Substitutions in a minibinder against a GNAT family N-acetyltransferase

The target is a GNAT family N-acetyltransferase from the Rhizobium/Agrobacterium group.

Target sequence: MEMDYDVGVLNAADVYRAYAVVQLVMSGLDLQRWKRLTASASLRRDWLAVTDAQGYVRGLCHVFTREHPVYGRQLEIPLFASVSLLDDQRIARHLFEFAKLRAKLDGCEKVHFWSSASRDWGSLDTLRDAESWDDGLVYDMGTDRATIH

Starting binder sequence: MYFFVKHFIFIFLHLNDDPSIDEFFDFLVKNVGDLDELEEDLKRVYEESKDEKIKKSIEKLLEKVKKKKQ

This is the structural model for those sequences.
Amino acid sequence: MEMDYDVGVLNAADVYRAYAVVQLVMSGLDLQRWKRLTASASLRRDWLAVTDAQGYVRGLCHVFTREHPVYGRQLEIPLFASVSLLDDQRIARHLFEFAKLRAKLDGCEKVHFWSSASRDWGSLDTLRDAESWDDGLVYDMGTDRATIH
Amino acid sequence: MYFFVKHFIFIFLHLNDDPSIDEFFDFLVKNVGDLDELEEDLKRVYEESKDEKIKKSIEKLLEKVKKKKQ
């Protein structure tokens, strides 16, 4: 029973299935707002998804790059979720490795997993404008070490 | 907070060869806030995990929760 997963940028065909994951971890985001956030290929480029062999979305993360005024270019990850009864750890690993590939391709020095975003997803539209982005876990691409902030 | 606890356990332990359990425990307490809720979440991840390294790390975290509650 070896599970085969596909990991990649969120496809338009998977938007409804990805909402099931977001809905489980974020109660403040309704479907219409989700569809707006994923309405174009450009917008979906910032959503990374893991899908199983049956086509269900089992993992999802939101990513974007920005220039931290002190630490340089970072891949910001305000949402990171896996939802599987049997395989949550493998799904999370697939998501992280693909996010790390994205960070490398975008020239990021660090990857930042947000701790505060898991509590306030109701304001997803304004998340990128928040000033306090240092809370959470920061992974350094050069040293392969993570630090808690 | 279950999803928060679960995902950061997976990320933190995947990313570190020699993780500081003390530092990670402090991070979890800071973010969850309620020790009873953290304990319940840790127990749930423990029961669901098949990875012995993760289970051993959660055992250490649960030991710290129990000590801090005293």
């Amino acid at each position: 029973m070896e599970m085969d997963y596909d990991v990649g940028v969120l496809n338009a065909a998977d938007v409804y299935r990805a909402y099931a994951v977001v809905q489980l971890v974020m109660s403040g985001l309704d479907l219409q707002r989700w569809k707006r956030l994923t309405a174009s290929a450009s917008l979906r480029r910032d959503w990374l998804a893991v899908t199983d062999a049956q086509g269900y979305v089992r993992g999802l993360c939101h990513v974007f790059t920005r220039e931290h005024p002190v630490y340089g270019r970072q891949l910001e990850i305000p949402l990171f979720a896996s939802v599987s009864l049997l395989d949550d750890q493998r799904i999370a690993r697939h998501l992280f490795e693909f996010a790390k590939l994205r960070a490398k391709l975008d020239g990021c020095e660090k990857v930042h997993f947000w701790s505060s975003a898991s509590r306030d997803w109701g304001s997803l539209d304004t998340l990128r404008d928040a000033e306090s982005w240092d809370d959470g876990l920061v992974y350094d691409m050069g040293t392969d070490r993570a630090t808690i902030h | 907070m279950y999803f928060f606890v679960k995902h950061f356990i997976f990320i933190f332990l995947h990313l570190n060869d020699d993780p500081s359990i003390d530092e990670f425990f402090d991070f979890l307490v800071k973010n969850v806030g309620d020790l009873d809720e953290l304990e319940e979440d840790l127990k749930r991840v423990y029961e669901e995990s098949k990875d012995e390294k993760i289970k051993k790390s959660i055992e250490k975290l649960l030991e710290k929760v129990k000590k801090k509650k005293q």

Every structure and binding outcome here is a computed prediction rather than a measurement.

Trial 1. The p.Asp18Lys variant's affinity is estimated to be far higher than that of the starting design. In the binder's loop, Asp18 has no stable partner, and Lys18 only grazes target Ala146. Its neighbors gain more: binder Asp17 forms a backbone hydrogen bond with that alanine, and Pro19 settles against it. An unfavorable approach between binder Glu48 and target Asp88 also disappears, so the benefit is probably indirect. This variant becomes the reference, the design against which further substitutions are made and judged.

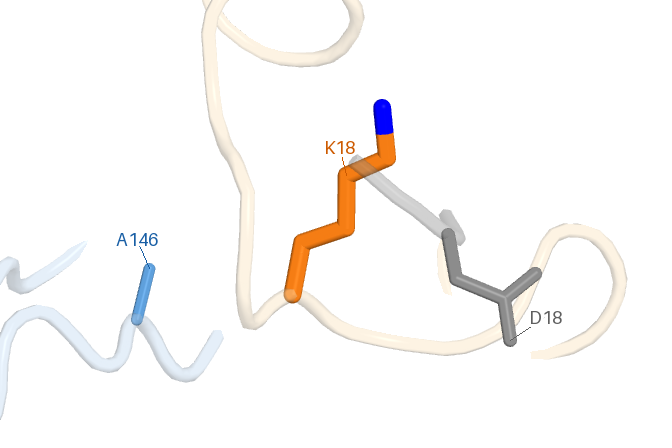
The p.Asp18Lys site beside target Ala146, with the old binder laid onto the new pose, the old side chain gray, the new orange and target residues blue. Throughout, dashed lines are the polar contacts of just the one model drawn; the discussion ignores those that don't recur across predictions.

Trial 2. Under p.Asn31Thr, interaction with the target is predicted to be disfavored. Asn31, in binder helix 2, hydrogen-bonds to target Ser115 and Arg119, whereas threonine merely brushes Ser115. Binder Phe8 also loses that serine. The shorter, branched side chain may be poorly shaped for this polar patch.

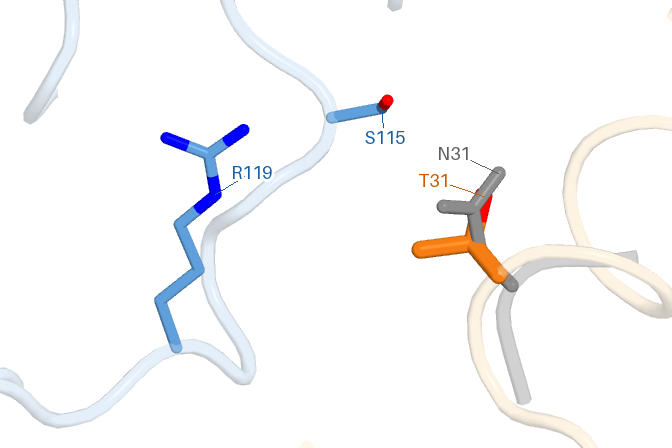
The p.Asn31Thr site with target Ser115 and Arg119.

Trial 3. For the binder carrying p.Lys18His/p.Glu23Met/p.Asn31Leu, modeled association is strongly disfavored relative to the reference. No reliable pose emerges, so the new contacts are unknown. Leucine cannot reproduce the asparagine side chain's hydrogen bonding at target Ser115, and the helpful loop lysine is gone, but the effects cannot be separated.

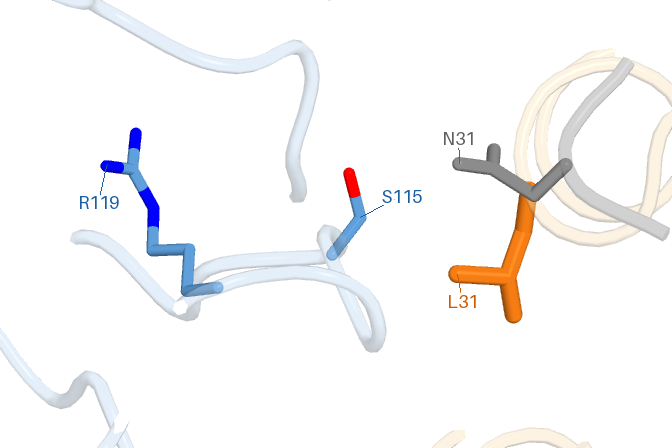
The p.Asn31Leu site with target Ser115 and Arg119.

Trial 4. Relative to the reference, p.Asp17Trp/p.Ile54Gln is predicted to disfavor complex formation. Tryptophan keeps the loop's backbone bond to target Ala146 and lies against Asp144 and Arg145, but forfeits the salt bridge to that arginine. In binder helix 4, Gln54 replaces packing against target Gln89 with a hydrogen bond. The added polar contacts apparently fail to repay what is lost.

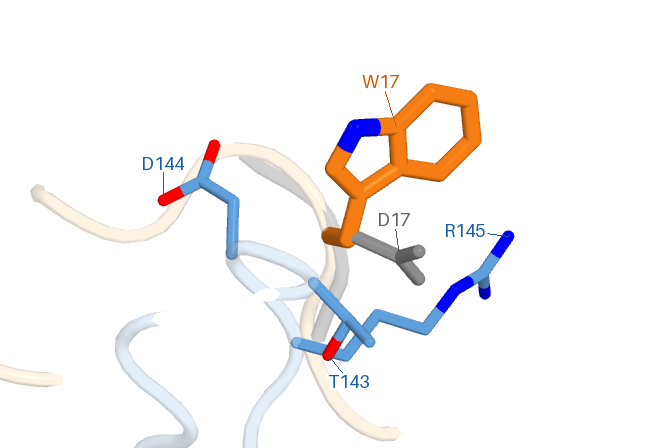
The p.Asp17Trp site with target Thr143, Asp144 and Arg145.

Trial 5. The p.Ile11Leu variant's affinity is estimated to be close to that of the reference. This helix 1 position keeps target Phe80 and Phe113 while exchanging Leu137 for Phe96. The hydrophobic patch seems to accept either isomer, and the reference retains Ile11.

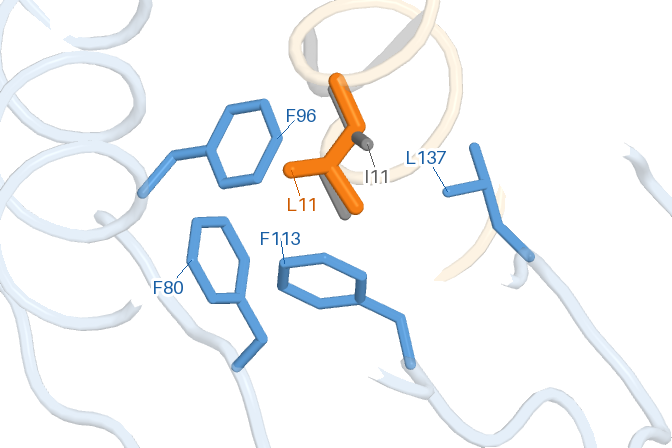
The p.Ile11Leu site with target Phe80, Phe96, Phe113 and Leu137.

Trial 6. Under p.Phe3Leu/p.Ile11Val, interaction is expected to be strongly disfavored. Both helix 1 positions keep their partners: target Leu24 and Val25 for Leu3, and target Phe80, Phe113 and Leu137 for Val11. The smaller side chains may fill these nonpolar sites less completely, and binder Glu48 again approaches the like-charged target Asp88.

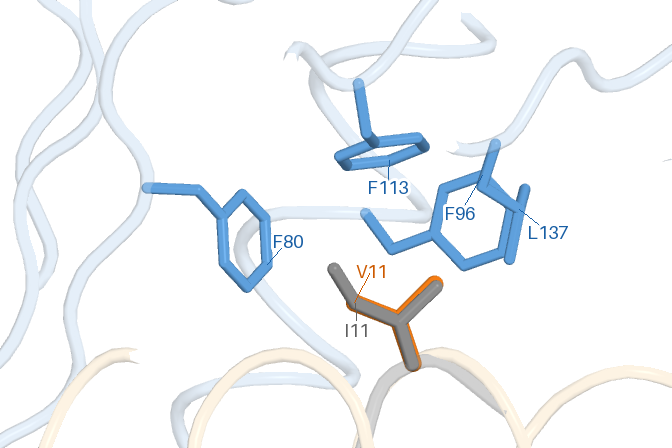
The p.Ile11Val site with target Phe80, Phe96, Phe113 and Leu137.

Trial 7. For the binder carrying p.Phe8Leu/p.Phe10His/p.Pro19Ala, computed association is far less favorable than for the reference. Beforehand, binder Phe8 rests on target Phe113 and Ser115, Phe10 on target Asp88, Gln89 and Ala92, and Pro19 on target Ala146 through Ile148. The variant cannot be placed with confidence, perhaps because all these patches lose nonpolar surface together.

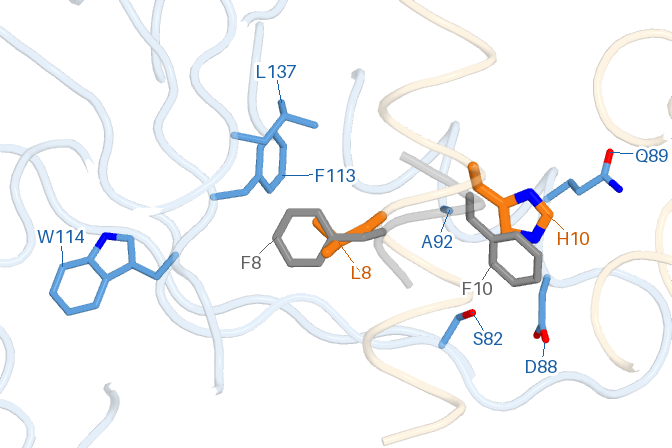
The p.Phe8Leu/p.Phe10His sites with target residues including Asp88, Gln89, Ala92 and Phe113.

Trial 8. Relative to the reference, p.Phe10Pro/p.Leu15Met/p.Phe27Gln is predicted to disfavor complex formation greatly. Binder Leu15 originally meets target Phe96, Leu137, Tyr139 and Ala146, while binder Phe27 covers target Ser115, Gly136 and Ile148. The new pose is too uncertain to interpret. Proline may distort helix 1, and glutamine may poorly replace a nonpolar ring.

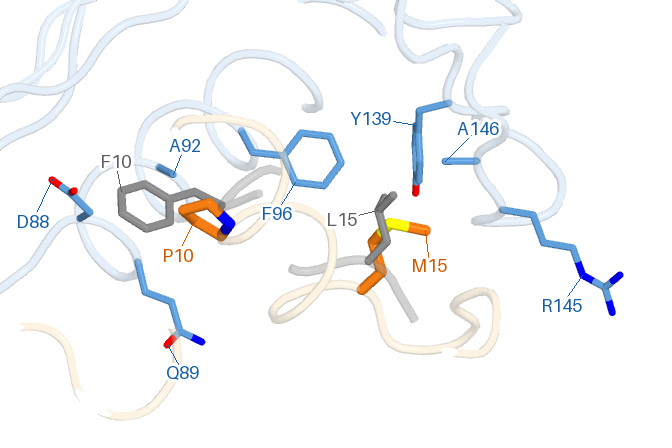
The p.Phe10Pro/p.Leu15Met sites with target residues including Gln89, Phe96, Tyr139 and Ala146.

Trial 9. The p.His7Glu/p.Asn31Asp variant's affinity is estimated to be far lower than that of the reference. Binder His7 hydrogen-bonds to the target backbone at both Phe80 and Ser82, whereas glutamate bonds only to Ser82. Binder Asp31 leaves target Ser115 and Arg119 for Ser116. Stripping water from the new carboxylates may cost more than their bonds return.

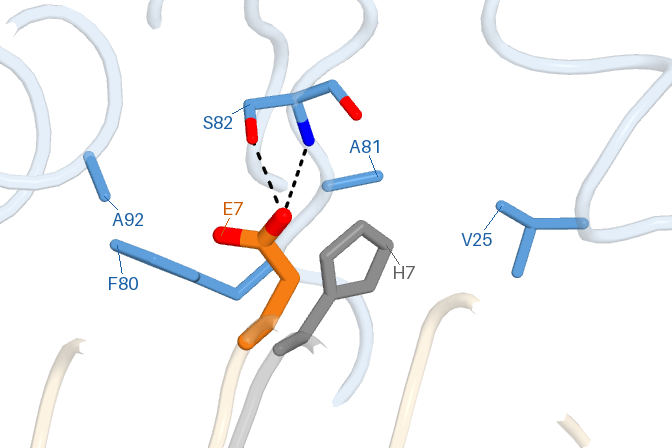
The p.His7Glu site with target residues including Phe80, Ala81 and Ser82.

Trial 10. Under p.Phe8Asp/p.Lys18Thr/p.Phe27Glu, interaction is predicted to be heavily disfavored. Acids replace the rings that lie against target Phe113 and Ile148, and the binder's loop loses its lysine. Charge probably suits these hydrophobic surfaces badly, although there is no dependable pose to show it.

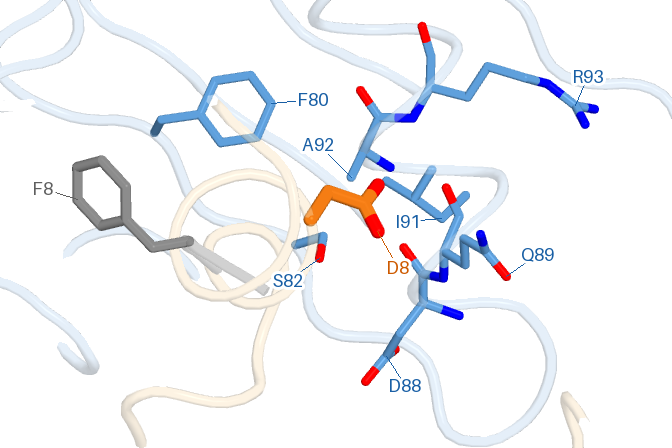
The p.Phe8Asp site, with the variant laid onto the earlier design's pose and target residues including Phe80, Ser82, Asp88 and Ala92.

Trial 11. For the binder carrying p.Phe4Tyr, modeled association is strongly disfavored relative to the reference. Phe4, in helix 1, sits against target Ser115, but tyrosine only skims target Ser116, and binder Phe8 also parts from Ser115. The added hydroxyl may not fit where the ring sits, and new hydrogen bonds elsewhere do not compensate.

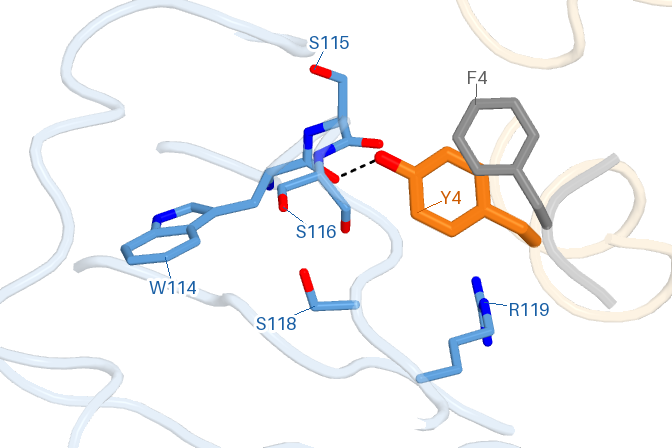
The p.Phe4Tyr site with target residues including Trp114, Ser115 and Ser116.

Trial 12. Relative to the reference, p.Phe3Trp is predicted to leave complex formation essentially unaffected. Tryptophan keeps target Leu24 and Val25, reaches Val83 and hydrogen-bonds to the Leu24 backbone. The site appears to have room for a larger ring without rewarding it, and the substitution is not kept.

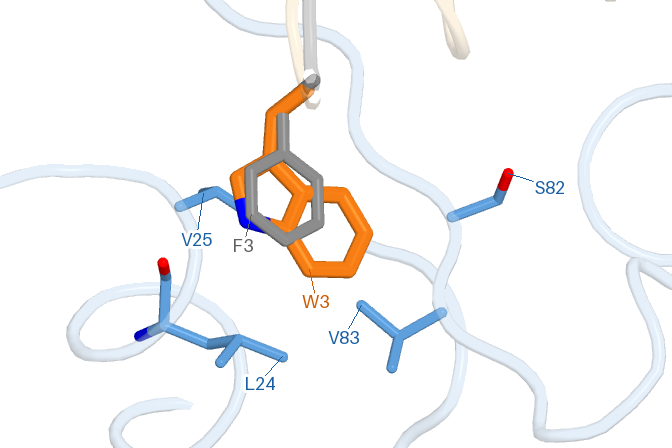
The p.Phe3Trp site with target Leu24, Val25, Ser82 and Val83.

Trial 13. The p.Phe3Tyr/p.Phe10Leu/p.Lys30Arg variant's affinity is estimated to be higher than that of the reference. Each position keeps its partners: Tyr3 meets target Leu24 and Val25, Leu10 meets target Asp88, Gln89 and Ala92, and Arg30, in helix 2, bonds to the backbone of target His149. The contacts do not explain the gain. All three substitutions enter the reference.

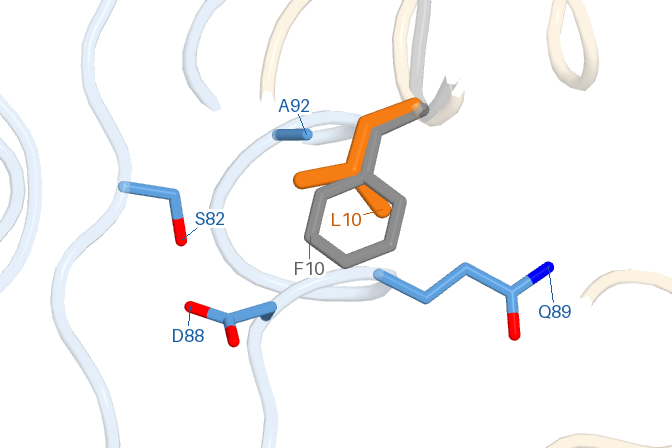
The p.Phe10Leu site with target Ser82, Asp88, Gln89 and Ala92.

Trial 14. Under p.His7Pro, interaction is expected to be strongly disfavored. Proline touches target Phe80 and Ala81 but cannot supply histidine's hydrogen bonds to the backbone of that strand. Binder Lys6 loses its bond to target Ser82, and binder Met1 and Phe8 also shed contacts, consistent with a disturbed helix 1.

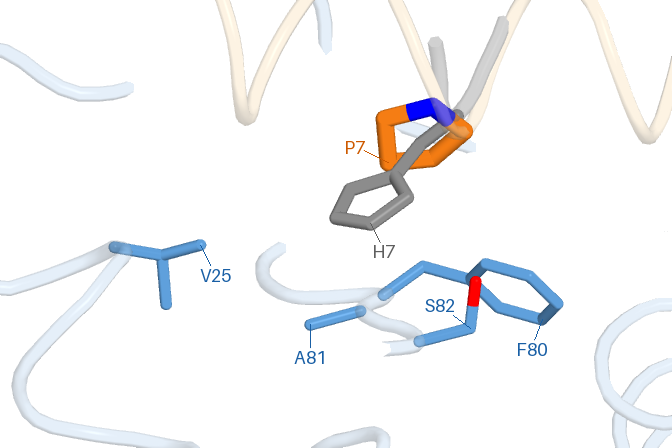
The p.His7Pro site with target Val25, Phe80, Ala81 and Ser82.

Trial 15. For the binder carrying p.His14Ile/p.Ile58Ala, computed association is favored over the reference. In helix 1, Ile14 gives up histidine's contact with target Gln89, including a hydrogen bond, but gains Ala92 and keeps Arg93 and Phe96. An aliphatic group may suit this surface better. Ala58, in helix 4, has no persistent target contact, like the isoleucine before it, yet could contribute indirectly. Both substitutions enter the reference.

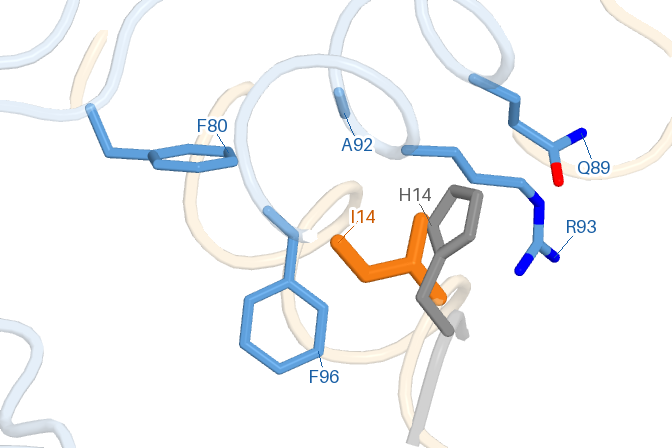
The p.His14Ile site with target Phe80, Gln89, Ala92, Arg93 and Phe96.

Trial 16. Relative to the reference, p.Lys18Tyr/p.Glu23Leu is predicted to disfavor complex formation. Tyr18 reaches target Leu137, while position 23, in helix 2, stays at the margin of target Ile148. Binder Asp17 loses its backbone bond to target Ala146, and Pro19 loses target Thr147, suggesting that the loop is drawn out of position.

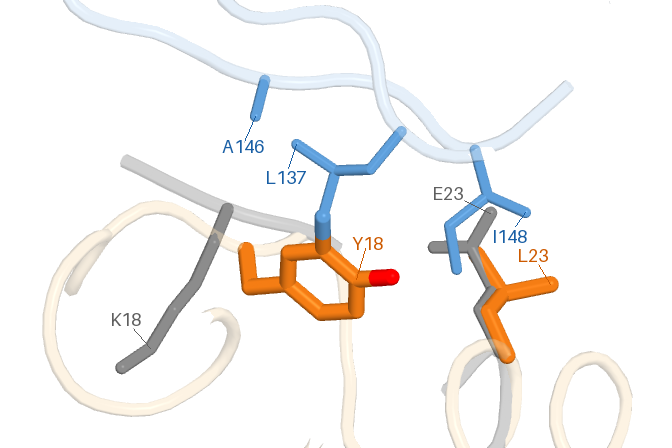
The p.Lys18Tyr/p.Glu23Leu sites with target Leu137, Ala146 and Ile148.

Trial 17. The p.Phe8Trp/p.Leu10Ala/p.Leu15Glu variant's affinity is estimated to be far lower than that of the reference. Trp8 exchanges target Trp114 for Gly136 and Leu137, and Ala10 no longer reaches target Gln89. Glu15 forms a salt bridge with target Arg93 but abandons Phe96, Leu137, Tyr139 and Ala146. Vacating that hydrophobic cluster is a plausible cause, though it is not tested alone.

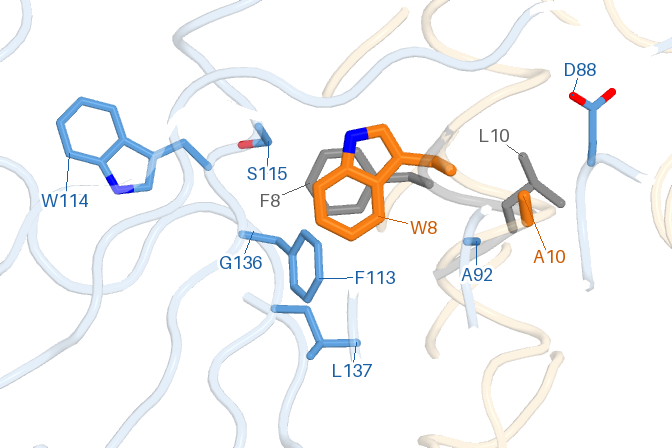
The p.Phe8Trp/p.Leu10Ala sites with target residues including Asp88, Phe113, Gly136 and Leu137.

Trial 18. Under p.Phe4Leu/p.Phe8Ser, interaction is predicted to be disfavored. Leu4 preserves the contact with target Ser115, but Ser8 holds none of the ring's contacts with target Phe113, Trp114 and Ser115. Serine is probably too small to cover this stretch, although the leucine may share responsibility.

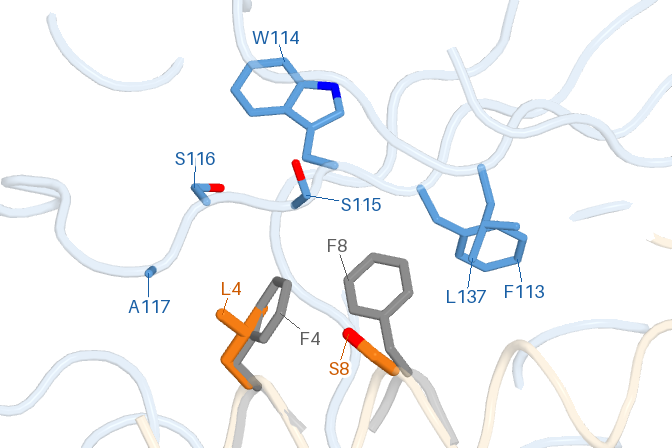
The p.Phe4Leu/p.Phe8Ser sites with target residues including Phe113, Trp114 and Ser115.

Trial 19. For the binder carrying p.Asp17Ser/p.Lys50Ala, modeled association is disfavored relative to the reference. Ser17 loses both the packing against target Arg145 and the backbone bond to Ala146. In another binder loop, Lys50 lies along target Leu85 and Leu86 with a backbone bond to Leu85, whereas alanine scarcely reaches either. The original side chains may help align their backbones for bonding.

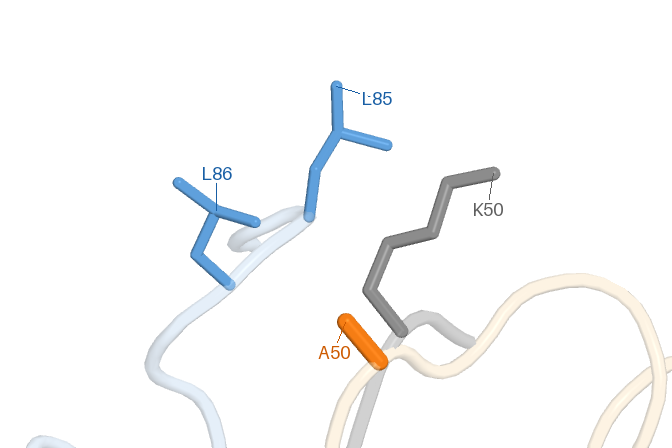
The p.Lys50Ala site with target Leu85 and Leu86.

The best design overall comes from trial 15. It carries p.Phe3Tyr/p.Phe10Leu/p.His14Ile/p.Asp18Lys/p.Lys30Arg/p.Ile58Ala and is predicted to bind far better than the starting design.

Final binder sequence: MYYFVKHFILIFLILNDKPSIDEFFDFLVRNVGDLDELEEDLKRVYEESKDEKIKKSAEKLLEKVKKKKQ

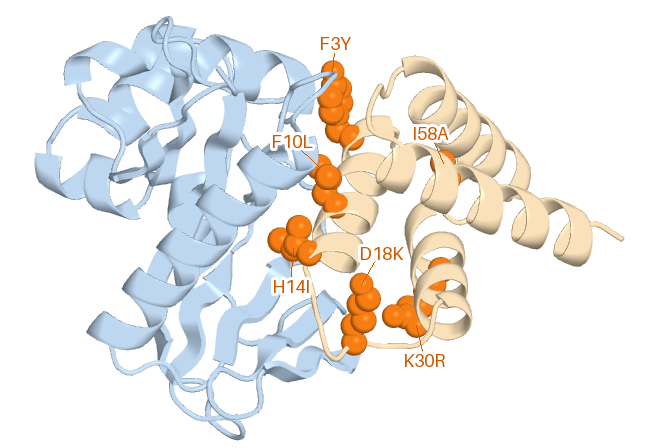
The whole final complex, with the target pale blue, the binder pale orange and side chains that differ from the start as orange spheres.

The predictions favor a binder whose first helix presents a hydrophobic face around a polar anchor, His7, bonded to the target backbone at Phe80 and Ser82. That face uses an aromatic ring at position 3 for target Leu24 and Val25, phenylalanines at 4 and 8 for target Phe113 through Ser115, and isoleucine or leucine at 11 for target Phe80 and Phe113. Binder Leu10 and Ile14, each adopted alongside other substitutions, follow the target helix from Asp88 to Phe96.

Beyond helix 1, the predictions favor nonpolar Leu15 and Phe27, hydrogen bonding from Asn31 to target Ser115, and a loop of Asp17, Lys18 and Pro19 that pairs with the target backbone at Ala146. They weigh against proline in helix 1, tyrosine at position 4, shrinking several packing residues together, and combinations that place acids at binder positions 7, 8, 15 or 27.